Researcher: The target is an RNA nucleotidyltransferase from Dialister micraerophilus, possibly a single domain of it: MPGIRAVDGNKITDYNHDVKGSEMVEALFTRWKMADFSIKRISWLVRNHMKFHFFANNSNANRIRWVRRLAKSGQFENQKDLNEAFLQLLDVCKADIIGCGKDIKNTEGHVLFYNEIKNIIFKIPVSKKELKINKDIIKALEPFVGEGIKNLFERVQNGTLNNSNLALYKAALRYRRRQRNENT

The starting design is a 94-residue minibinder: MPLDEKSPEYRELLREFIEELRELKEKGKLTEEELDKVNKKYSDKLSNNYSIMAAVIFIVLFGGVPEKGVDRFVDYLLDNLEKIKSIFKGPAKQ

A model of the two together, with the target as the first chain:
Amino acid sequence: MPGIRAVDGNKITDYNHDVKGSEMVEALFTRWKMADFSIKRISWLVRNHMKFHFFANNSNANRIRWVRRLAKSGQFENQKDLNEAFLQLLDVCKADIIGCGKDIKNTEGHVLFYNEIKNIIFKIPVSKKELKINKDIIKALEPFVGEGIKNLFERVQNGTLNNSNLALYKAALRYRRRQRNENT
Amino acid sequence: MPLDEKSPEYRELLREFIEELRELKEKGKLTEEELDKVNKKYSDKLSNNYSIMAAVIFIVLFGGVPEKGVDRFVDYLLDNLEKIKSIFKGPAKQ
């Protein structure tokens, strides 16, 4: 059977339903004086719950790209925060499935998808503090430490550099060498 | 005075809240004004759970709850209260 949305005579499936819905929810919950963090998170959940359903039921080809985009978006403080948002998104989607009258077992695909997402989240740093930087790496970058860390961070987020002490050290040495050559 | 979240009375009130919102949505009358009216009607008894009321409104607006799904939805909400409270935090102390 197609999704309950397709058989609900009053349901219209379109993308602007989520955008307009998030604006209504933000206005309503602001009047209720809900915590500002909660309003922002709930708005994000509204905007993303259909995409979560889509990925849970379809190919995982874009899953890493989705997580990488969110990690780079500036919307999340760190990996833990992004993971919490996705766990909350899972919980909302499970409630949606149950609310539509479906059995809890219909949420199994969503749980499996979340477990895959969780693994991806913890491989992509959201904050520079999540780089596995040590003193030797800092020394390897001197005197270009600030720009060097930014360069390493972006490369790890993009998946072109491993987040390990060894890989970061080697990359730091190469970065410093390149910067010294450019300044000659 | 807020009802005990574990009481049958709380469960029945929550069921009534969900049904009223569901019916408004089916009639095409689920507007911000109507949401505020329904929220005010139930808030005295459910007020310590703005979290659950917000979650209900979210799901009714974006998911839909058919008549035969209401009891299952109520059970799920009550079984998962701590998760719901973490998502839909009530008013901050001002």
């Amino acid at each position: 059977m197609p999704g309950i949305r397709a058989v609900d005579g009053n349901k219209i499936t379109d993308y602007n339903h989520d955008v307009k819905g998030s604006e209504m929810v933000e206005a309503l919950f602001t009047r209720w004086k809900m915590a500002d963090f909660s309003i922002k998170r709930i708005s994000w959940l509204v905007r993303n719950h259909m995409k979560f359903h889509f990925f849970a039921n379809n190919s995982n080809a874009n899953r890493i790209r989705w997580v990488r985009r969110l990690a780079k978006s500036g919307q999340f403080e760190n990996q833990k925060d992004l993971n919490e948002a996705f766990l909350q998104l899972l919980d909302v989607c499970k409630a949606d499935i149950i609310g539509c009258g479906k059995d809890i077992k219909n949420t199994e695909g969503h749980v499996l998808f979340y477990n895959e997402i969780k693994n991806i989240i913890f491989k992509i740093p959201v904050s520079k503090k999540e780089l596995k930087i040590n003193k030797d790496i800092i020394k390897a970058l001197e005197p270009f430490v600030g720009e060097g860390i930014k360069n390493l961070f972006e490369r790890v987020q993009n998946g072109t550099l491993n987040n390990s002490n060894l890989a970061l050290y080697k990359a730091a040495l190469r970065y410093r060498r390149r910067q010294r050559n450019e300044n000659t | 005075m807020p009802l005990d979240e574990k009481s049958p009375e709380y469960r029945e009130l929550l069921r009534e809240f969900i049904e009223e919102l569901r019916e408004l949505k089916e009639k095409g009358k689920l507007t911000e004004e109507e949401l505020d009216k329904v929220n005010k009607k139930y808030s005295d008894k459910l007020s310590n759970n703005y979290s659950i009321m917000a979650a209900v409104i979210f799901i009714v607006l974006f998911g839909g709850v058919p008549e035969k799904g209401v009891d299952r939805f109520v059970d799920y909400l009550l079984d998962n209260l701590e998760k719901i409270k973490s998502i839909f935090k009530g008013p901050a102390k001002q």

How does it sit?

Modeller: All structures and outcomes here are computed, not measured. The binder's third helix lays Phe58 and Phe62 on a largely hydrophobic surface around target Val25, Ile42 and Val46. Its second helix meets target Arg31 and Trp32, and its fourth runs past target Ala95.

Researcher: The first candidate puts Asp36Ile, Val65His, Arg72Lys and Tyr76Val into the binder. Originally, Asp36 pairs with target Arg31, Val65 touches Gly99, Arg72 hydrogen-bonds to target backbone, and Tyr76 covers Ala95 and Ile98.

Modeller: It ranks far worse, with no reliable pose. Losing a salt bridge and aromatic packing together may explain that.

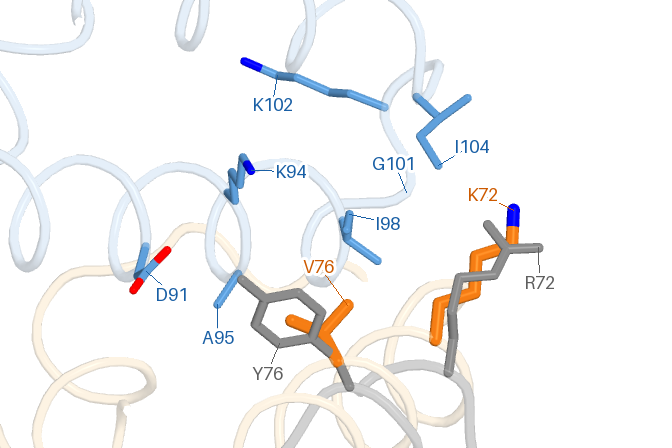
Tyr76Val and Arg72Lys near target Ala95, Ile98 and Gly101, with old side chains gray, new ones orange and target residues blue. Here and below, any dashes link polar atoms that lie close in one sampled model; the description keeps to bonds found in a majority of the models.

Researcher: What about Tyr50Phe, Phe58Tyr, Phe62Gln and Lys89Arg? Tyr50 touches target Trp32, both phenylalanines meet Val46, and Lys89's backbone bonds to Ser38.

Modeller: The predicted effect is strongly negative, and placement is uncertain. Adding two polar groups to the hydrophobic surface at once may be costly.

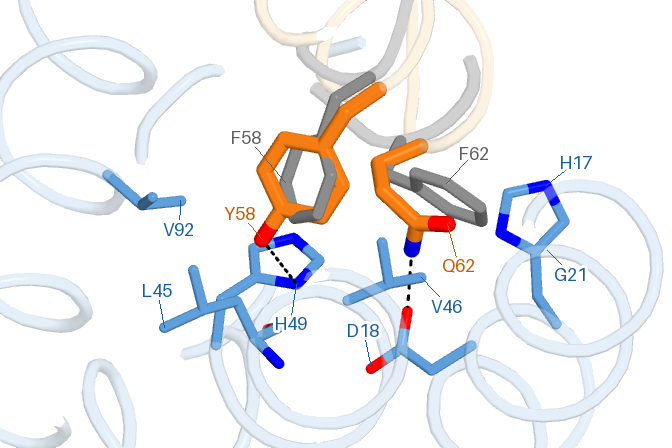
Phe62Gln and Phe58Tyr near target Leu45, Val46 and His49.

Researcher: And Lys25Gln, Phe58Trp and Phe73Lys? Lys25 grazes target Lys11, Phe58 sits among Ile42, Leu45, Val46 and Val92, and Phe73 touches Gly99.

Modeller: It ranks about level, so the parent stays. The binder shifts, Gln25 and Trp58 make no consistent contact, and Lys73 still meets Gly99. New contacts from binder Phe88 to target Met34 and Ser38 may compensate.

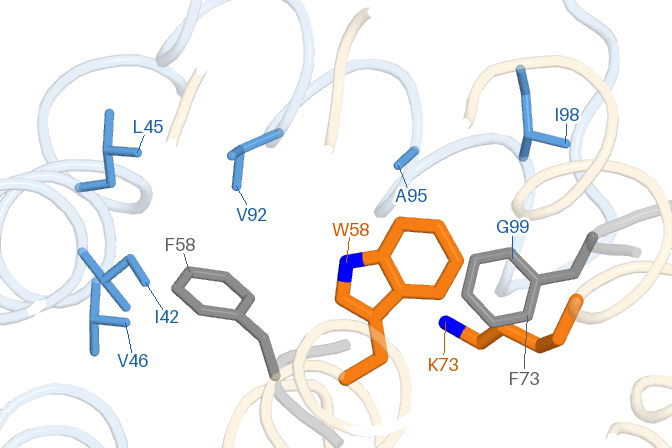
Phe58Trp and Phe73Lys near target Ile42, Val92 and Gly99.

Researcher: Next are Asp36Arg, Ala54Tyr and Phe58Leu. Besides the salt bridge and central ring, this changes an alanine against target Phe29 and Met34.

Modeller: These are expected to hurt greatly. No dependable pose emerges, but arginine could repel target Arg31, and tyrosine could overcrowd the alanine's space.

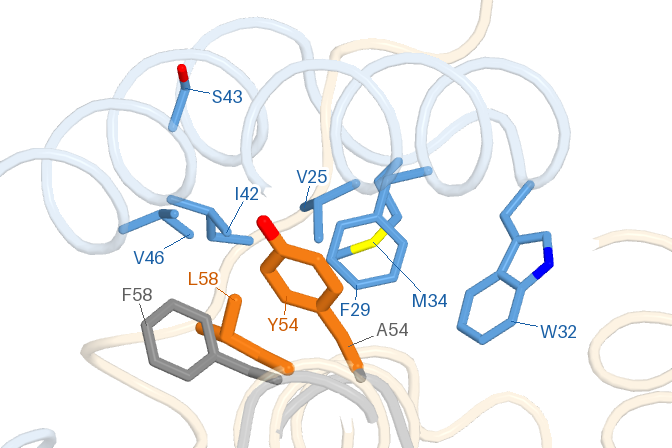
Phe58Leu and Ala54Tyr, overlaid on the parent's pose, near target Phe29, Met34 and Ile42.

Researcher: How about Asp36Ser, Tyr76Glu, Pro91Tyr and Ala92Trp? The first two positions contact target Arg31 and Ile98, respectively; the others only brush Lys33.

Modeller: This is a far poorer predicted binder, without a trustworthy placement. The salt bridge and Tyr76 ring are again removed, though the bulkier tail might also interfere.

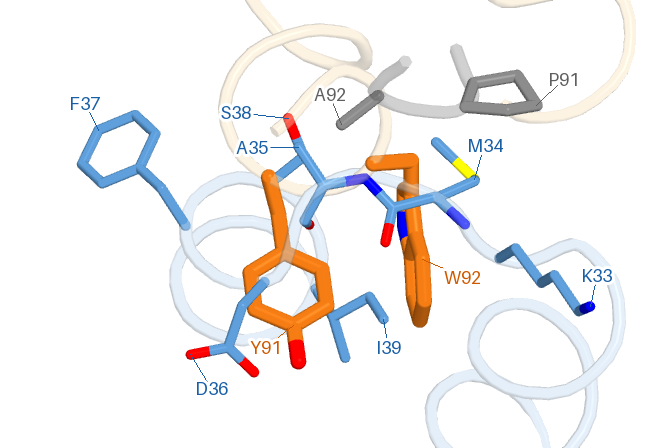
Ala92Trp and Pro91Tyr, overlaid on the parent's pose, near target Lys33, Met34 and Ala35.

Researcher: And Asp36Gln, Phe73Ile and Ala92Gln, where the parent meets target Arg31, Gly99 and, faintly, Ala35?

Modeller: It ranks much worse, and its pose is unresolved. The repeated loss of Asp36 suggests its charge matters, though it never changes alone.

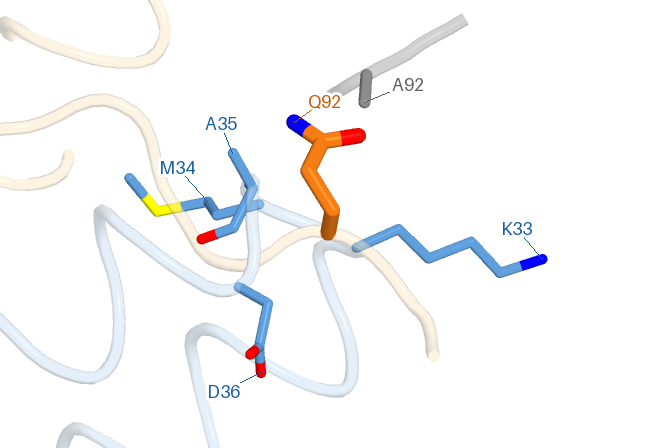
Ala92Gln, overlaid on the parent's pose, near target Lys33 and Ala35.

Researcher: Consider Ile87Phe, Phe88Leu and Pro91Val. Ile87 rests on target Gln88, Phe88 on Ile42, and Pro91 skims Lys33.

Modeller: The set is predicted to be very harmful. With no credible pose, the contacts cannot say why.

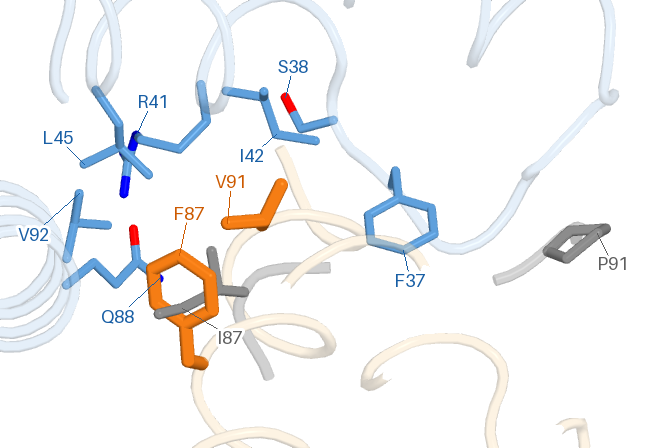
Ile87Phe and Pro91Val near target Ser38, Ile42 and Gln88.

Researcher: What of Asp36Tyr, Gly63His, Ser86Thr and Phe88Tyr? Asp36 and Phe88 engage target Arg31 and Ile42, while Gly63 grazes Asp96 and Ser86 grazes Gln88.

Modeller: It ranks far worse and cannot be placed reliably. The missing salt bridge is a possible cause, as is crowding where glycine gains a side chain.

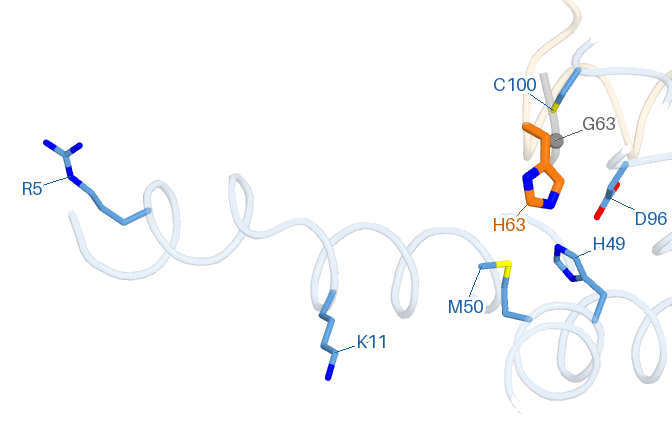
Gly63His near target Arg5, Asp96 and Cys100.

Researcher: Then Asn39His, Pro66Ser and Ile87Leu? The original residues lie against target Trp32, Cys100 and Gln88, respectively.

Modeller: This is a far better predicted binder and becomes the parent. His39 stays on Trp32, and Ser66 hydrogen-bonds to the backbone of target Gly99 and Cys100. Leu87 reaches target Arg41, Ile42 and Leu45, with its backbone bonding to Ser38. Firmer anchoring at both sites plausibly helps, but no substitution is isolated.

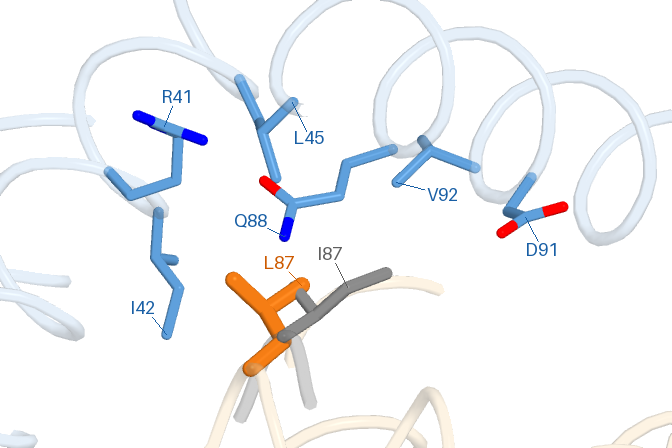
Ile87Leu near target Arg41, Ile42 and Leu45.

Researcher: On that parent, what do Val56Thr, Phe58Leu and Leu61Ile do? Val56 has no regular partner, Phe58 occupies the hydrophobic patch, and Leu61 brushes target Met24.

Modeller: They are predicted to be harmless but are not kept. Thr56 remains uninvolved, Leu58 retains only target Val46, and Ile61 settles against Met24, perhaps offsetting the loss.

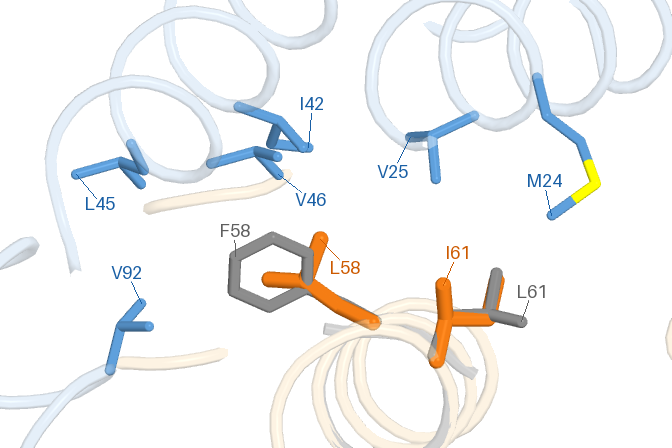
Phe58Leu and Leu61Ile near target Met24 and Val46.

Researcher: And Glu32Trp, Leu87Asp and Phe88Leu? Glu32 pairs with target Arg31, while Leu87 and Phe88 share Ile42.

Modeller: The predicted effect is negative. Trp32 reaches target Asn10 and Ile12 but forfeits the salt bridge, Leu88 loses Met34, and Asp87 approaches target Asp91. Poorer charge matching probably contributes.

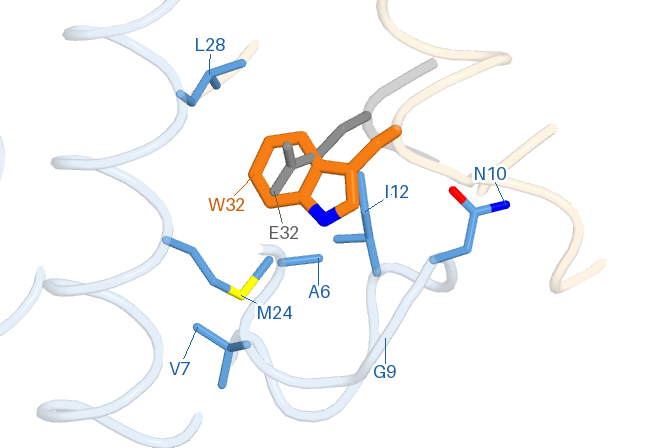
Glu32Trp near target Asn10, Ile12 and Leu28.

Researcher: Next come His39Leu, Phe62Asn, Ser66Asn and Phe88Ile. His39 touches target Trp32, Phe62 spans Gly21, Val25 and Val46, Ser66 holds Gly99 and Cys100, and Phe88 meets Met34 and Ile42.

Modeller: This candidate ranks worse. Leu39, Asn66 and Ile88 preserve those contacts, but Asn62 keeps only Val46, and binder Leu87 and Lys89 lose target Ile42 and Ala35. The losses may add up.

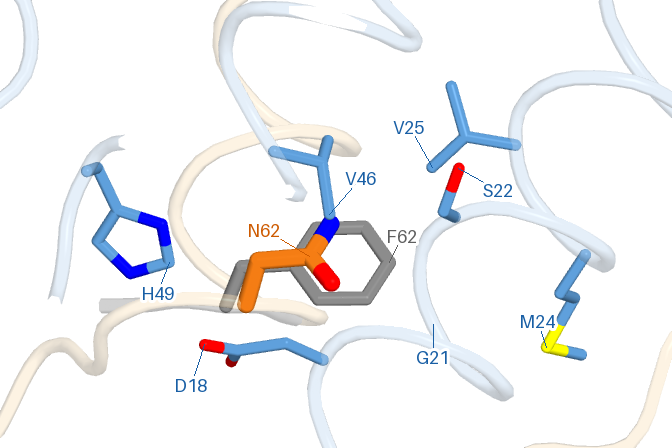
Phe62Asn near target Gly21, Val25 and Val46.

Researcher: What about Phe62Trp, Gly69Gln and Leu87Ile? Phe62 lies over target Val25, Gly69 skims Gly101, and Leu87 sits against Ile42 and Leu45.

Modeller: They are expected to hurt. Trp62 extends to target Arg5 and Asp96, Gln69 meets Gly101, and Ile87 returns to Gln88. The pose moves, separating binder Phe58 from target Ile42 and Ser66 from Cys100, possibly to accommodate the larger ring.

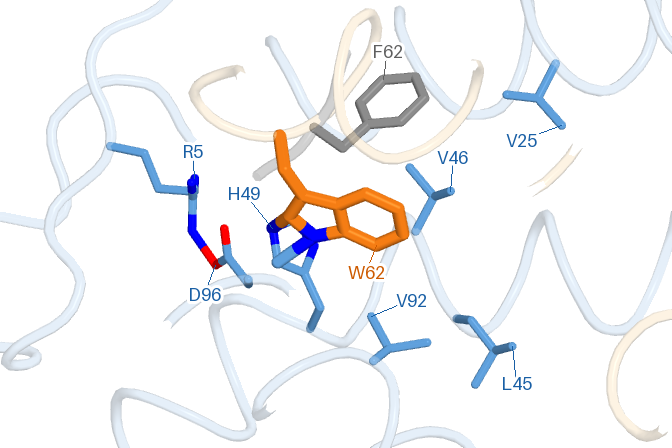
Phe62Trp near target Arg5, His49 and Asp96.

Researcher: And Leu35Val, Ile59Val, Phe62Gln and Ser86Ala? The parent's residues touch target Leu28, Ala95, the Val25 patch and, marginally, Ser38.

Modeller: The predicted effect is neutral, leaving the parent in place. Val35 keeps Leu28, Val59 loosens, Gln62 holds only target Val46, and Ala86 has no steady partner. Binder Phe58 and Phe88 pick up target Val25 and Phe29, which may make up for the missing ring.

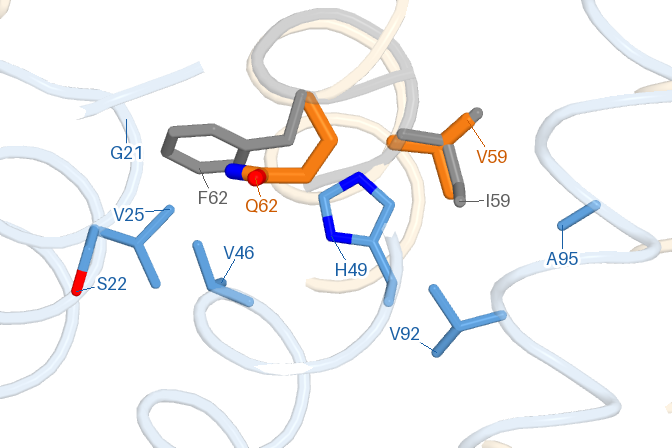
Phe62Gln and Ile59Val near target Val25, Val46 and Ala95.

Researcher: How do Glu32Pro, Val65Tyr and Leu87Phe fare? Glu32 pairs with target Arg31, Val65 touches Gly99, and Leu87 contacts Ile42 and Leu45.

Modeller: They give a poorer predicted binder with a shifted pose. Pro32 has only a backbone bond to Arg31, Tyr65 stays on Gly99, and Phe87 moves to target Gln88 and Asp91. Lost charge pairing and displaced packing are likely reasons.

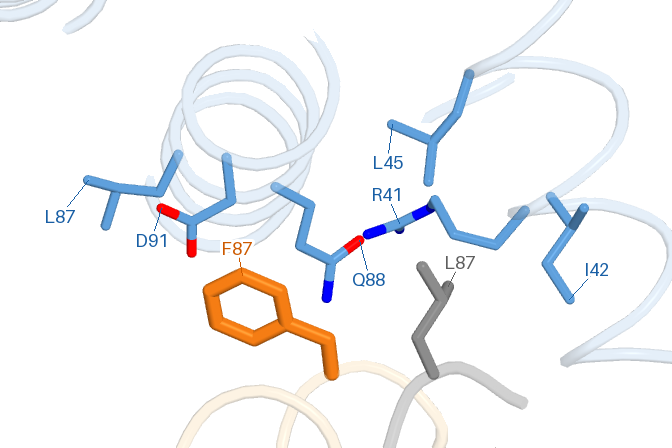
Leu87Phe near target Ile42, Gln88 and Asp91.

Researcher: What about Phe58Tyr, Leu61Ile, Phe73Leu and Leu87Ile? Phe58 and Leu87 share target Ile42 and Leu45, Leu61 grazes Met24, and Phe73 touches Gly99.

Modeller: It ranks better and becomes the parent. Tyr58 keeps the ring's packing and adds hydrogen bonds to target His49 and the Leu45 backbone. Ile61 meets Met24, Leu73 meets Ala95, and Ile87 returns to Gln88. A satisfied hydroxyl may help, although Tyr58 also appears in a far poorer candidate, so context seems to matter.

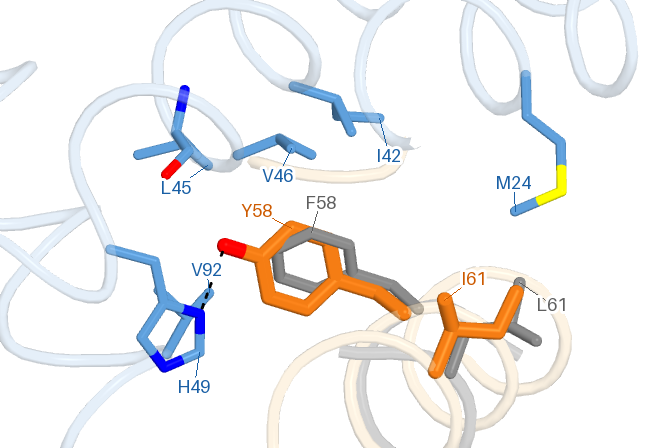
Phe58Tyr and Leu61Ile near target Met24, Leu45 and His49.

Researcher: Which design is best overall?

Modeller: That one, which ranks far above the start and has a confidently predicted interface. It carries Asn39His, Phe58Tyr, Leu61Ile, Pro66Ser and Phe73Leu, with position 87 back to isoleucine: MPLDEKSPEYRELLREFIEELRELKEKGKLTEEELDKVHKKYSDKLSNNYSIMAAVIYIVIFGGVSEKGVDRLVDYLLDNLEKIKSIFKGPAKQ

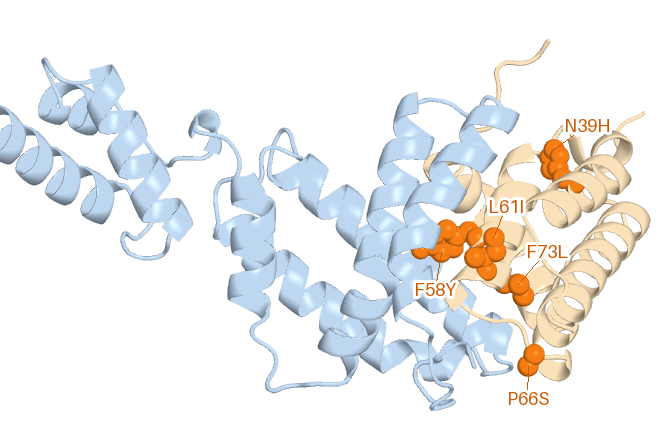
The final complex, with the target pale blue, the binder pale orange and side chains that differ from the start as orange spheres.

Researcher: What does this target want from a binder?

Modeller: The substitutions come in groups, so these are inferences. The predictions favor acidic residues at binder positions 32 and 36 facing target Arg31, and a small polar residue at 66 bonding to target backbone. Hydrophobic packing carries the middle: a ring at 58, with tyrosine able to reach target His49, phenylalanine at 62 and 88, tyrosine at 76, and aliphatic side chains at 61, 73 and 87. Positions 58 and 62 can do without their rings in some combinations.

The predictions disfavor candidates that remove either acid, replace Tyr76 or Phe88, add bulk at 54 or 63, place tryptophan at 62, or put aspartate or phenylalanine at 87.